The starting design is an 86-residue minibinder that sits against the S23 ribosomal protein from Cyanophyceae. The complexes described here are computer models, and every binding outcome is a prediction drawn from them, not a measurement.

Target: MNQQFSIADRTKALAIRIVKACTFLDEKPGVCRTLSKQLLRSATSIGANVREAQSAQSDKDFLSKLEIALKEERETEYWLEILIESELVEKNKFETLLQETREVGKILVASTRKIKDKINKLN

Starting design: METLEEKLKKYASKELLEKAEKIYKESGGKVSLEDLLRWADVNANGHVLFAIPSDIQSSISDELFDEIYDFVSSDEMIELIKKAKQ

Predicted complex (target, then binder):
């Protein structure tokens, strides 16, 4: 089953799933709304920074944008873990978001490692 | 004007094709060279943009994932991706 896709498409799809999850969280009063705001900000920032990396003008700019995306990915993992472990949400739905977030993180780690190696060889 | 098959015959070295076949076998037939060429792109500054579909990524080991990524981002693969997209 061959399917064309980029990290930019994949991180946008994740962001859309998170937007829907945050809409659900916003129906609940109190801490769910607070955590929803944090989750939304960090999760949508992943793809925003990947999109900026697509038009990077240098290796260092490309690395910088991907490192920001990775930091936002780590923060997103944390908010999802908190929601699941505090039992504020149904585990099955939010675990698939966490799994996808972690998979995106692996891609970002691999990409940053490769460009760091390229930059270091040129120095 | 050229088909993908014609471009592979013209531009892909024996060593590249052997690595791609190894990855194909290790992935249980889920990751072919054609798949890698469809899933990867190279921006104007030579940076590789690549992602494996989620269901395939979750089904392979971290070690195979790293091997695929290193292969796709190799200098030879970068040049082949560029030729395939022309």
């Amino acid at each position: 089953m061959n399917q064309q896709f980029s990290i930019a498409d994949r991180t946008k799809a994740l962001a859309i799933r998170i937007v829907k999850a945050c809409t659900f969280l916003d129906e609940k009063p109190g801490v769910c709304r607070t955590l929803s705001k944090q989750l939304l900000r960090s999760a949508t920032s992943i793809g925003a920074n990947v999109r900026e990396a697509q038009s990077a003008q240098s290796d260092k700019d490309f690395l910088s944008k991907l490192e920001i995306a990775l930091k936002e990915e780590r923060e997103t993992e944390y908010w999802l873990e908190i929601l699941i472990e505090s039992e504020l949400v149904e585990k099955n739905k939010f675990e698939t978001l966490l799994q996808e977030t972690r998979e995106v993180g692996k891609i970002l780690v691999a990409s940053t490692r490769k460009i760091k190696d390229k930059i270091n060889k040129l120095n | 004007m050229e088909t993908l098959e014609e471009k592979l015959k013209k531009y892909a070295s024996k060593e590249l094709l052997e690595k791609a076949e190894k990855i194909y076998k290790e992935s249980g037939g889920k990751v072919s060279l054609e798949d890698l060429l469809r899933w990867a792109d190279v921006n104007a500054n030579g940076h590789v943009l690549f992602a494996i579909p989620s269901d395939i990524q979750s089904s392979i080991s971290d070690e195979l994932f790293d091997e695929i990524y290193d292969f796709v981002s190799s200098d030879e693969m970068i040049e082949l991706i560029k030729k395939a997209k022309q």

The binder's strands and connecting loop meet one patch. Its N43 and N45 hydrogen-bond to the target backbone at Q54 and A56, its H47 bonds to target D59, and its L49 rests on target Q54 and F62. Binder A51 lies against target F5 and I7, while the backbone of binder I52 bonds to target R10. Helical binder residues, including Q57, F65, Y69 and S73, follow the target helix spanning E100 to K114.

Each step changes the binder and is compared with the reference, the best design so far.

## Step 1: A51→G

Can the A51→G variant out-bind the starting design? No, it is predicted to fall short. Alanine touches target F5 and I7, whereas the glycine variant cannot be placed reliably. Losing the methyl group probably removes useful packing and loosens the loop, so alanine stays.

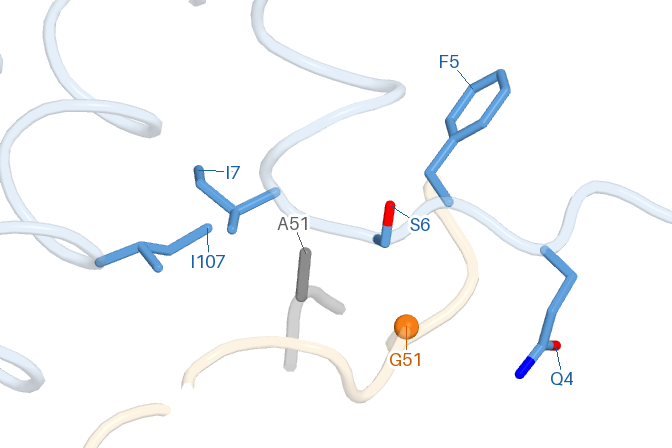
A51→G, with the old side chain gray, the new orange, and target residues including F5 and I7 blue. These views use one predicted model apiece and draw its polar contacts as dashes; some don't hold up in repeat predictions, and the text doesn't count them.

## Step 2: L49→F

Does L49→F leave the target bound more firmly? Yes, more firmly in the prediction, and it becomes the reference. The strand residue keeps target Q54 and F62 and now reaches target I7, V50 and A53, suggesting that the ring fills a largely nonpolar hollow better than leucine. Binder A51 also gains contact with target S6, and binder S73 bonds to target K114.

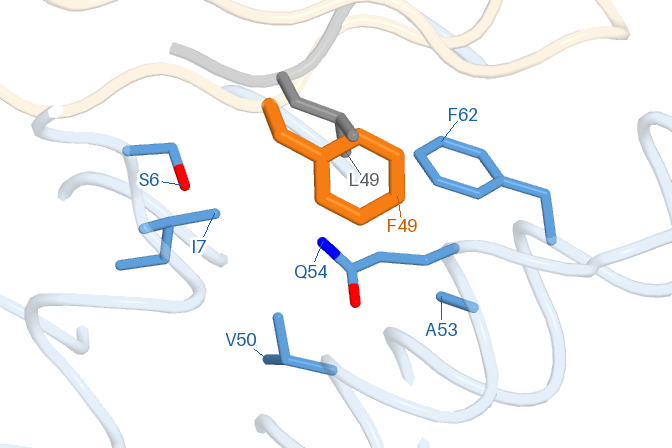
L49→F among target I7, V50, A53, Q54 and F62.

## Step 3: I52→M, S54→H and S58→A

With I52→M, S54→H and S58→A, would the binder hold on more firmly? No, its predicted hold is far weaker. In the reference, binder I52 bonds through its backbone to target R10, while binder S54 bonds to target E103 and binder S58 grazes it. The variant has no dependable placement. Histidine may be too bulky for the serine's site, but no single change can be blamed.

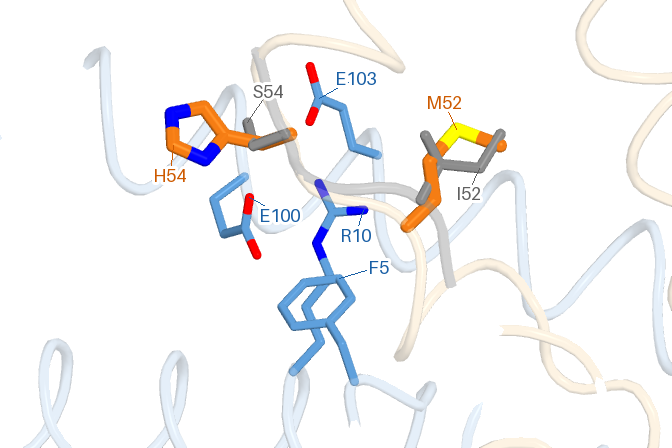
S54→H and I52→M, overlaid on the earlier pose, with target F5, R10, E100 and E103.

## Step 4: V48→L

How should V48→L rank against the reference? Far below it in predicted binding. This strand valine only brushes target F62, yet with leucine the modeled complex becomes uncertain. So slight a contact does not explain so large a loss.

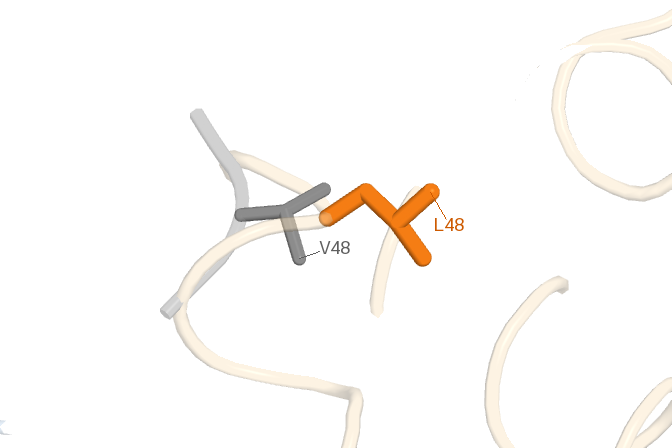
V48→L, with no target residue near enough to draw.

## Step 5: K85→Y

Can the K85→Y variant out-bind the reference? Yes, it is predicted to, and Y85 is carried forward with F49. In the binder's last helix, a hydrogen bond to target Q4 gives way to packing against that residue. The backbone of binder R38 now bonds to the backbone of target F5, and that of binder A40 to target Q4. The broad ring may help settle the target's N-terminal loop against the binder.

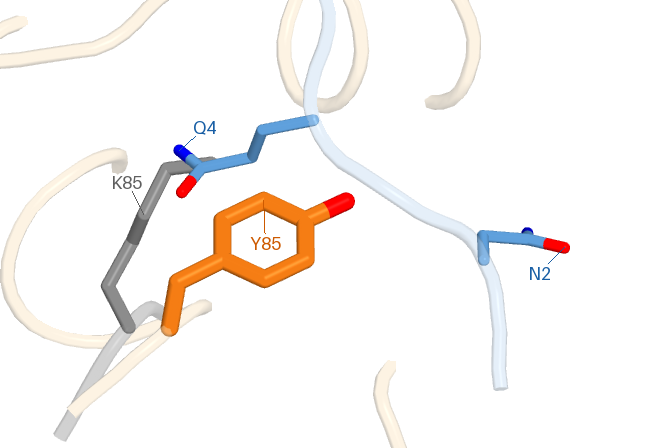
K85→Y beside target N2 and Q4.

## Step 6: D66→E

Is the target held more firmly after D66→E? No, less firmly in the model. The longer helical side chain turns a glancing contact with target R113 into a salt bridge, and binder S54 gains a bond to target E100. However, binder A40 loses its bond to target Q4, and binder Y69 leaves target K114. A salt bridge competes with water and may repay too little here.

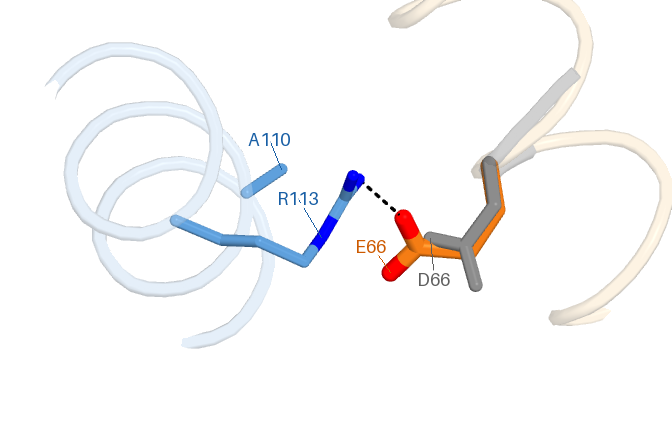
D66→E with target A110 and R113.

## Step 7: E26→A, D41→E and D66→E

Would E26→A, D41→E and D66→E together tighten the grip? No, the computed grip is weaker. Binder position 26, in a helix, makes no lasting target contact either way. Strand position 41 goes from skimming target Q4 and S6 to packing on S6 and bonding to target Q54, while binder E66 again pairs with target R113. These added contacts do not account for the decline.

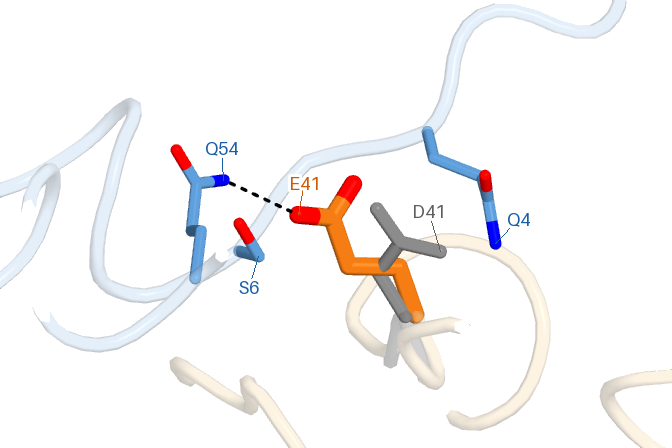
D41→E with target Q4, S6 and Q54.

## Step 8: N43→D

Where does N43→D rank in binding the target? Below the reference, by prediction. The strand's hydrogen bond to the backbone of target Q54 fades to a light touch, and binder F49 loses target V50. Asparagine can donate a hydrogen bond to a backbone carbonyl and charged aspartate cannot, which likely explains the loss.

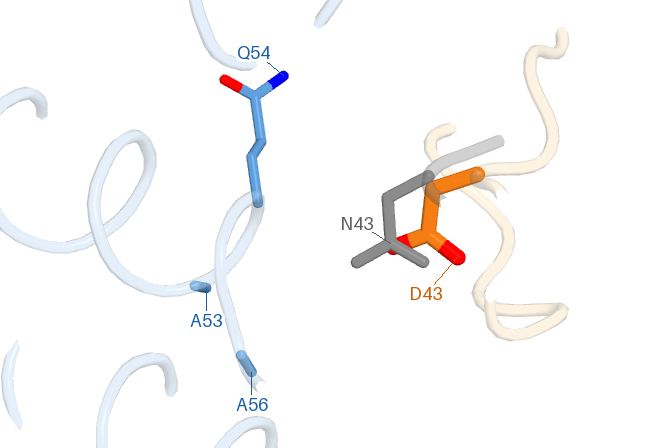
N43→D near target A53, Q54 and A56.

## Step 9: H47→M, S74→W and I81→H

Can a variant with H47→M, S74→W and I81→H out-bind the reference? No, its predicted binding falls short. On the strand, methionine packs against target S58, D59 and F62 but lacks histidine's bond to D59. In a loop, tryptophan covers target F62, K114 and I115, where serine only grazed K114. Helical position 81 loses its faint contact with target Q4.

The binder also shifts. Its D41 gains target S6 and Q54, its F49 trades target A53 for L66, and its R38 and A40 lose their backbone bonds. The added packing may not make up for the lost hydrogen bonds, though the changes cannot be judged separately.

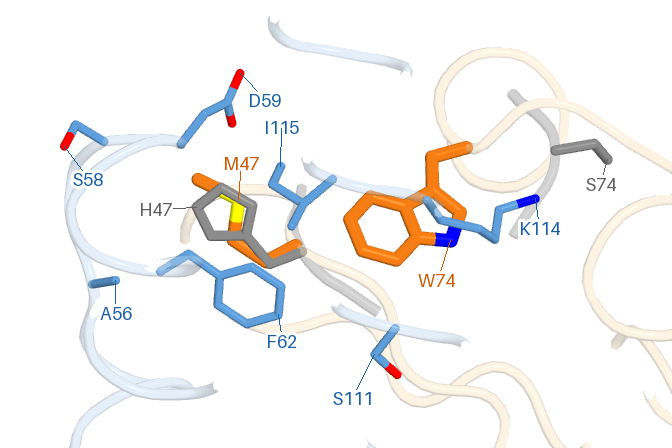
H47→M and S74→W with target S58, D59, F62, K114 and I115.

## Step 10: I78→K

Does I78→K leave the target more firmly bound? No, far less firmly, the model suggests. This isoleucine in the last helix has no steady target contact, yet the lysine variant finds no reliable position. A charge here may disrupt the binder's own hydrophobic packing.

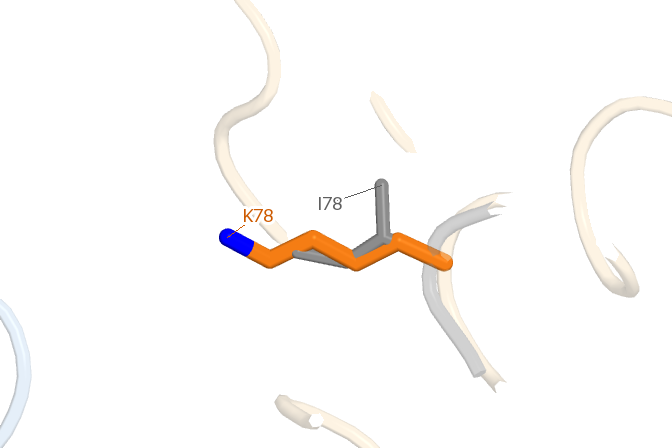
I78→K, with no target residue close enough to show.

## Step 11: F49→L, F65→I and Y85→I

Given F49→L, F65→I and Y85→I, would the binder hold tighter? No, it is expected to hold far more weakly. The changes remove aromatic rings from the hollow by target F62, from target K106 and I107, and from target Q4, leaving no trustworthy arrangement. The smaller side chains probably cover these surfaces poorly, though each one's share is unknown.

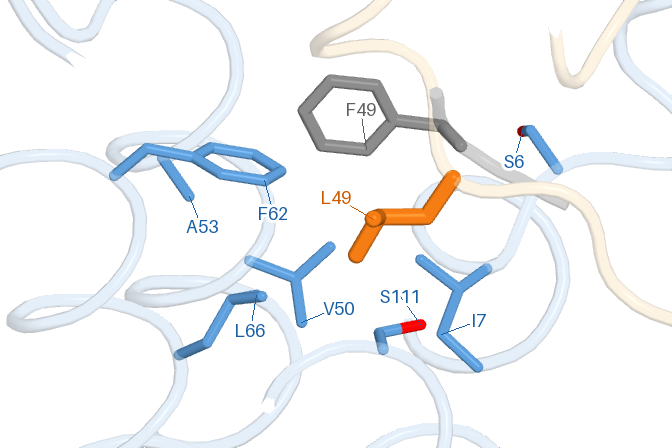
F49→L among target I7, V50, A53 and F62.

## Step 12: A44→E

How does A44→E compare with the reference? It ranks lower in predicted binding. Neither side chain at this loop position keeps contact with the target. Binder S54 gains a bond to target E100 and binder Y69 loses target K114, an exchange that offers no clear explanation.

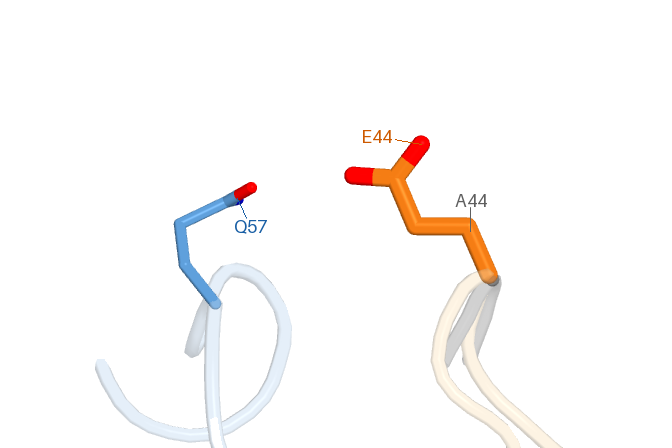
A44→E near target Q57.

## Step 13: V48→L

Can V48→L out-bind the reference now that Y85 is present? No, it is predicted to fall far short. Valine's marginal contact with target F62 again gives way to an uncertain complex, so the tyrosine is not enough to accommodate this change.

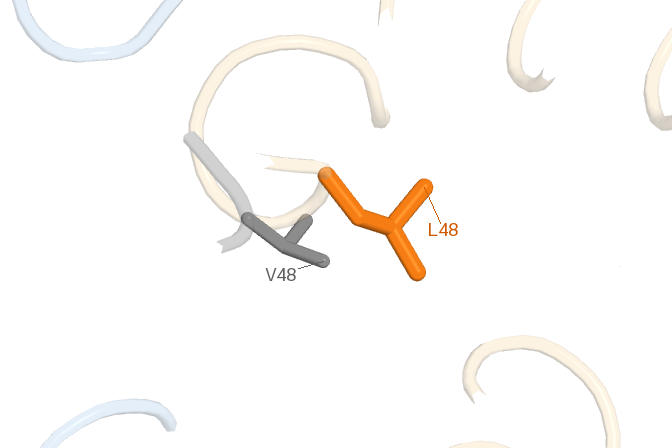
V48→L, with no target residue within drawing distance.

## Step 14: D75→P

Is the target bound more firmly with D75→P? No, predicted binding is far weaker. Neither residue steadily touches the target. Proline lacks a backbone amide hydrogen and restricts the chain, so it may distort the binder's last helix, which carries Y85.

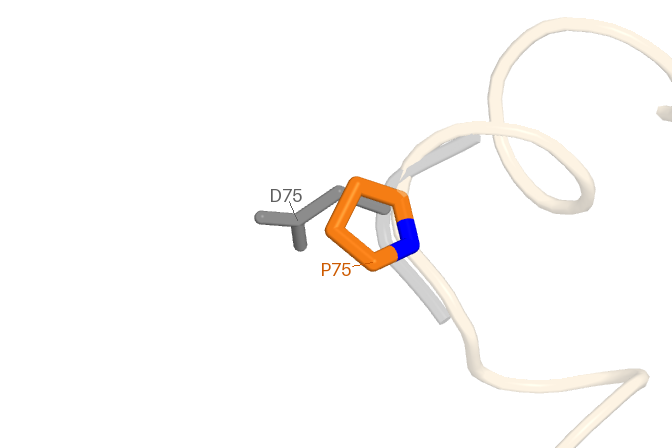
D75→P, with no target residue close enough to appear.

## Step 15: F50→Y

Would F50→Y give the binder a firmer hold? No, a far looser one is predicted. The strand phenylalanine lightly touches target S6, I7 and I107, and the tyrosine variant cannot be positioned with confidence. Its added hydroxyl may lack room or a hydrogen-bond partner.

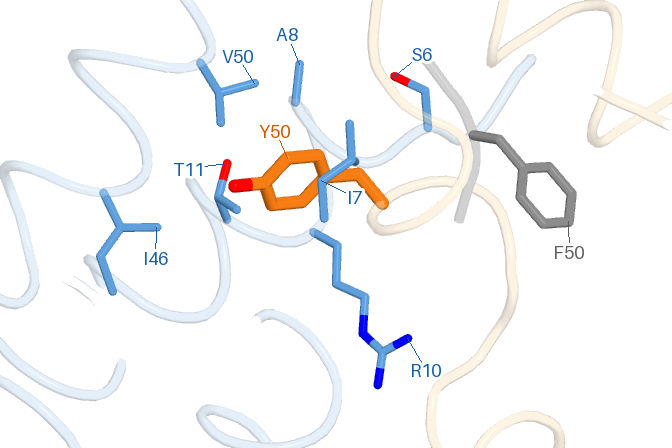
F50→Y, overlaid on the earlier pose, with target S6, I7, R10 and V50.

## Step 16: I81→F

Where should I81→F be ranked? Below the reference in computed binding. Both side chains merely skim target Q4, but binder Y85 loses its packing there. The new ring, about a helical turn away, may displace the tyrosine.

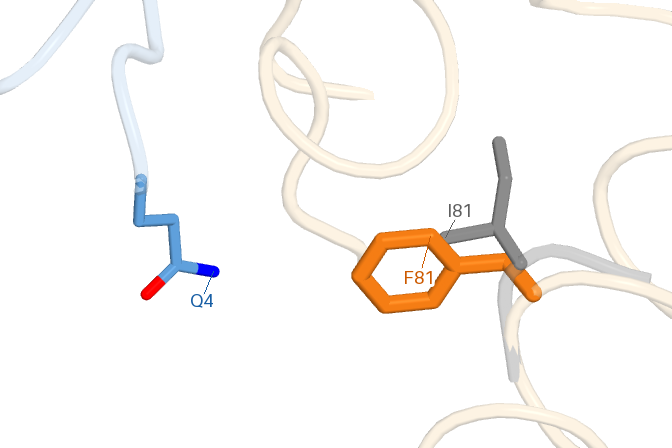
I81→F beside target Q4.

## Step 17: Y69→W

Can the Y69→W variant out-bind the reference? No, it falls far short in the prediction. The helical tyrosine lies against target A110, S111 and K114 and hydrogen-bonds to S111, while tryptophan yields no convincing complex. The larger ring system, which lacks the hydroxyl, probably fits this site poorly.

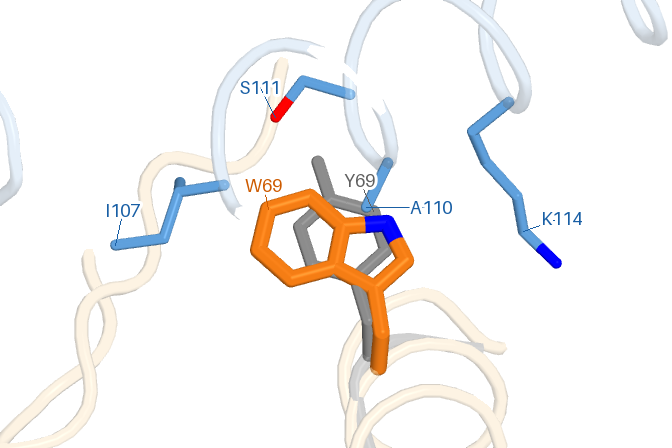
Y69→W with target I107, A110, S111 and K114.

## Step 18: D41→E, A44→E and V48→L

Do D41→E, A44→E and V48→L together leave the target bound more firmly? Yes, far more firmly by prediction, and all three are kept. Their own contacts hardly alter: strand positions 41 and 48 still graze target Q4 and S6, and target F62, respectively, and loop position 44 has no steady partner. Elsewhere, binder P53 gains target F5 and binder Y85 gains target M1, while binder S54 loses its bond to target E103 and binder Y69 loses target K114.

A44→E and V48→L each lose ground alone, and D41→E appears earlier only in a losing combination, so their effects seem to depend on one another. Closer packing around the target's N-terminus may contribute, but the contacts do not explain the size of the gain.

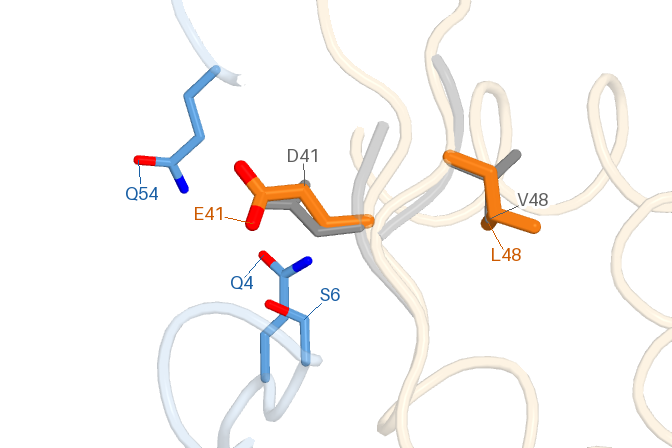
D41→E and V48→L with target Q4, S6 and Q54.

## What the predictions favor

The best design carries D41→E, A44→E, V48→L, L49→F and K85→Y, and its predicted binding is far better than the starting design's, with a confidently modeled interface.

Final design: METLEEKLKKYASKELLEKAEKIYKESGGKVSLEDLLRWAEVNENGHLFFAIPSDIQSSISDELFDEIYDFVSSDEMIELIKKAYQ

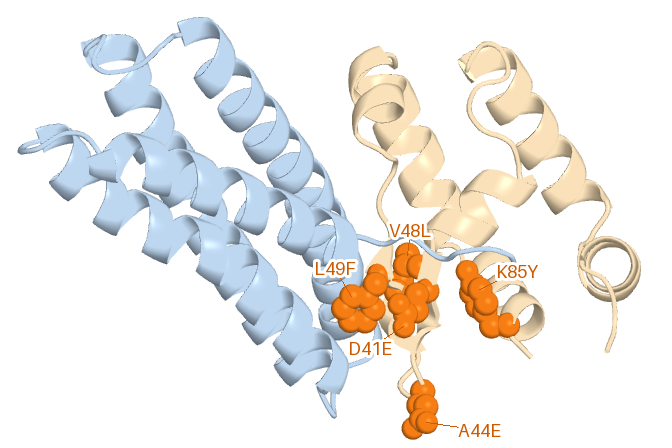
The final complex, with the target pale blue, the binder pale orange, and side chains that differ from the start as orange spheres.

The predictions favor well-fitted aromatic rings: phenylalanine at binder position 49 for the hollow lined by target I7, V50, A53 and F62, tyrosine at 85 for target M1 and Q4, and tyrosine at 69 for target A110 and S111. Binder F65 and Q57 also line that target helix, though neither is tested alone.

They also favor a hydrogen-bond donor at binder position 43 for the backbone of target Q54, alanine over glycine at 51, and backbone bonds from binder R38 and A40 to the target's N-terminal loop. Binder H47 retains its bond to target D59, and binder E41, E44 and L48 are best kept as a set.

On the binder, the predictions argue against tryptophan at 69, a hydroxyl on F50, phenylalanine at 81, and proline at 75 or lysine at 78, although those last two positions make no steady target contact. Extra salt bridges or packing are no guarantee of better predicted binding, so each change is best judged by its effect on the whole interface.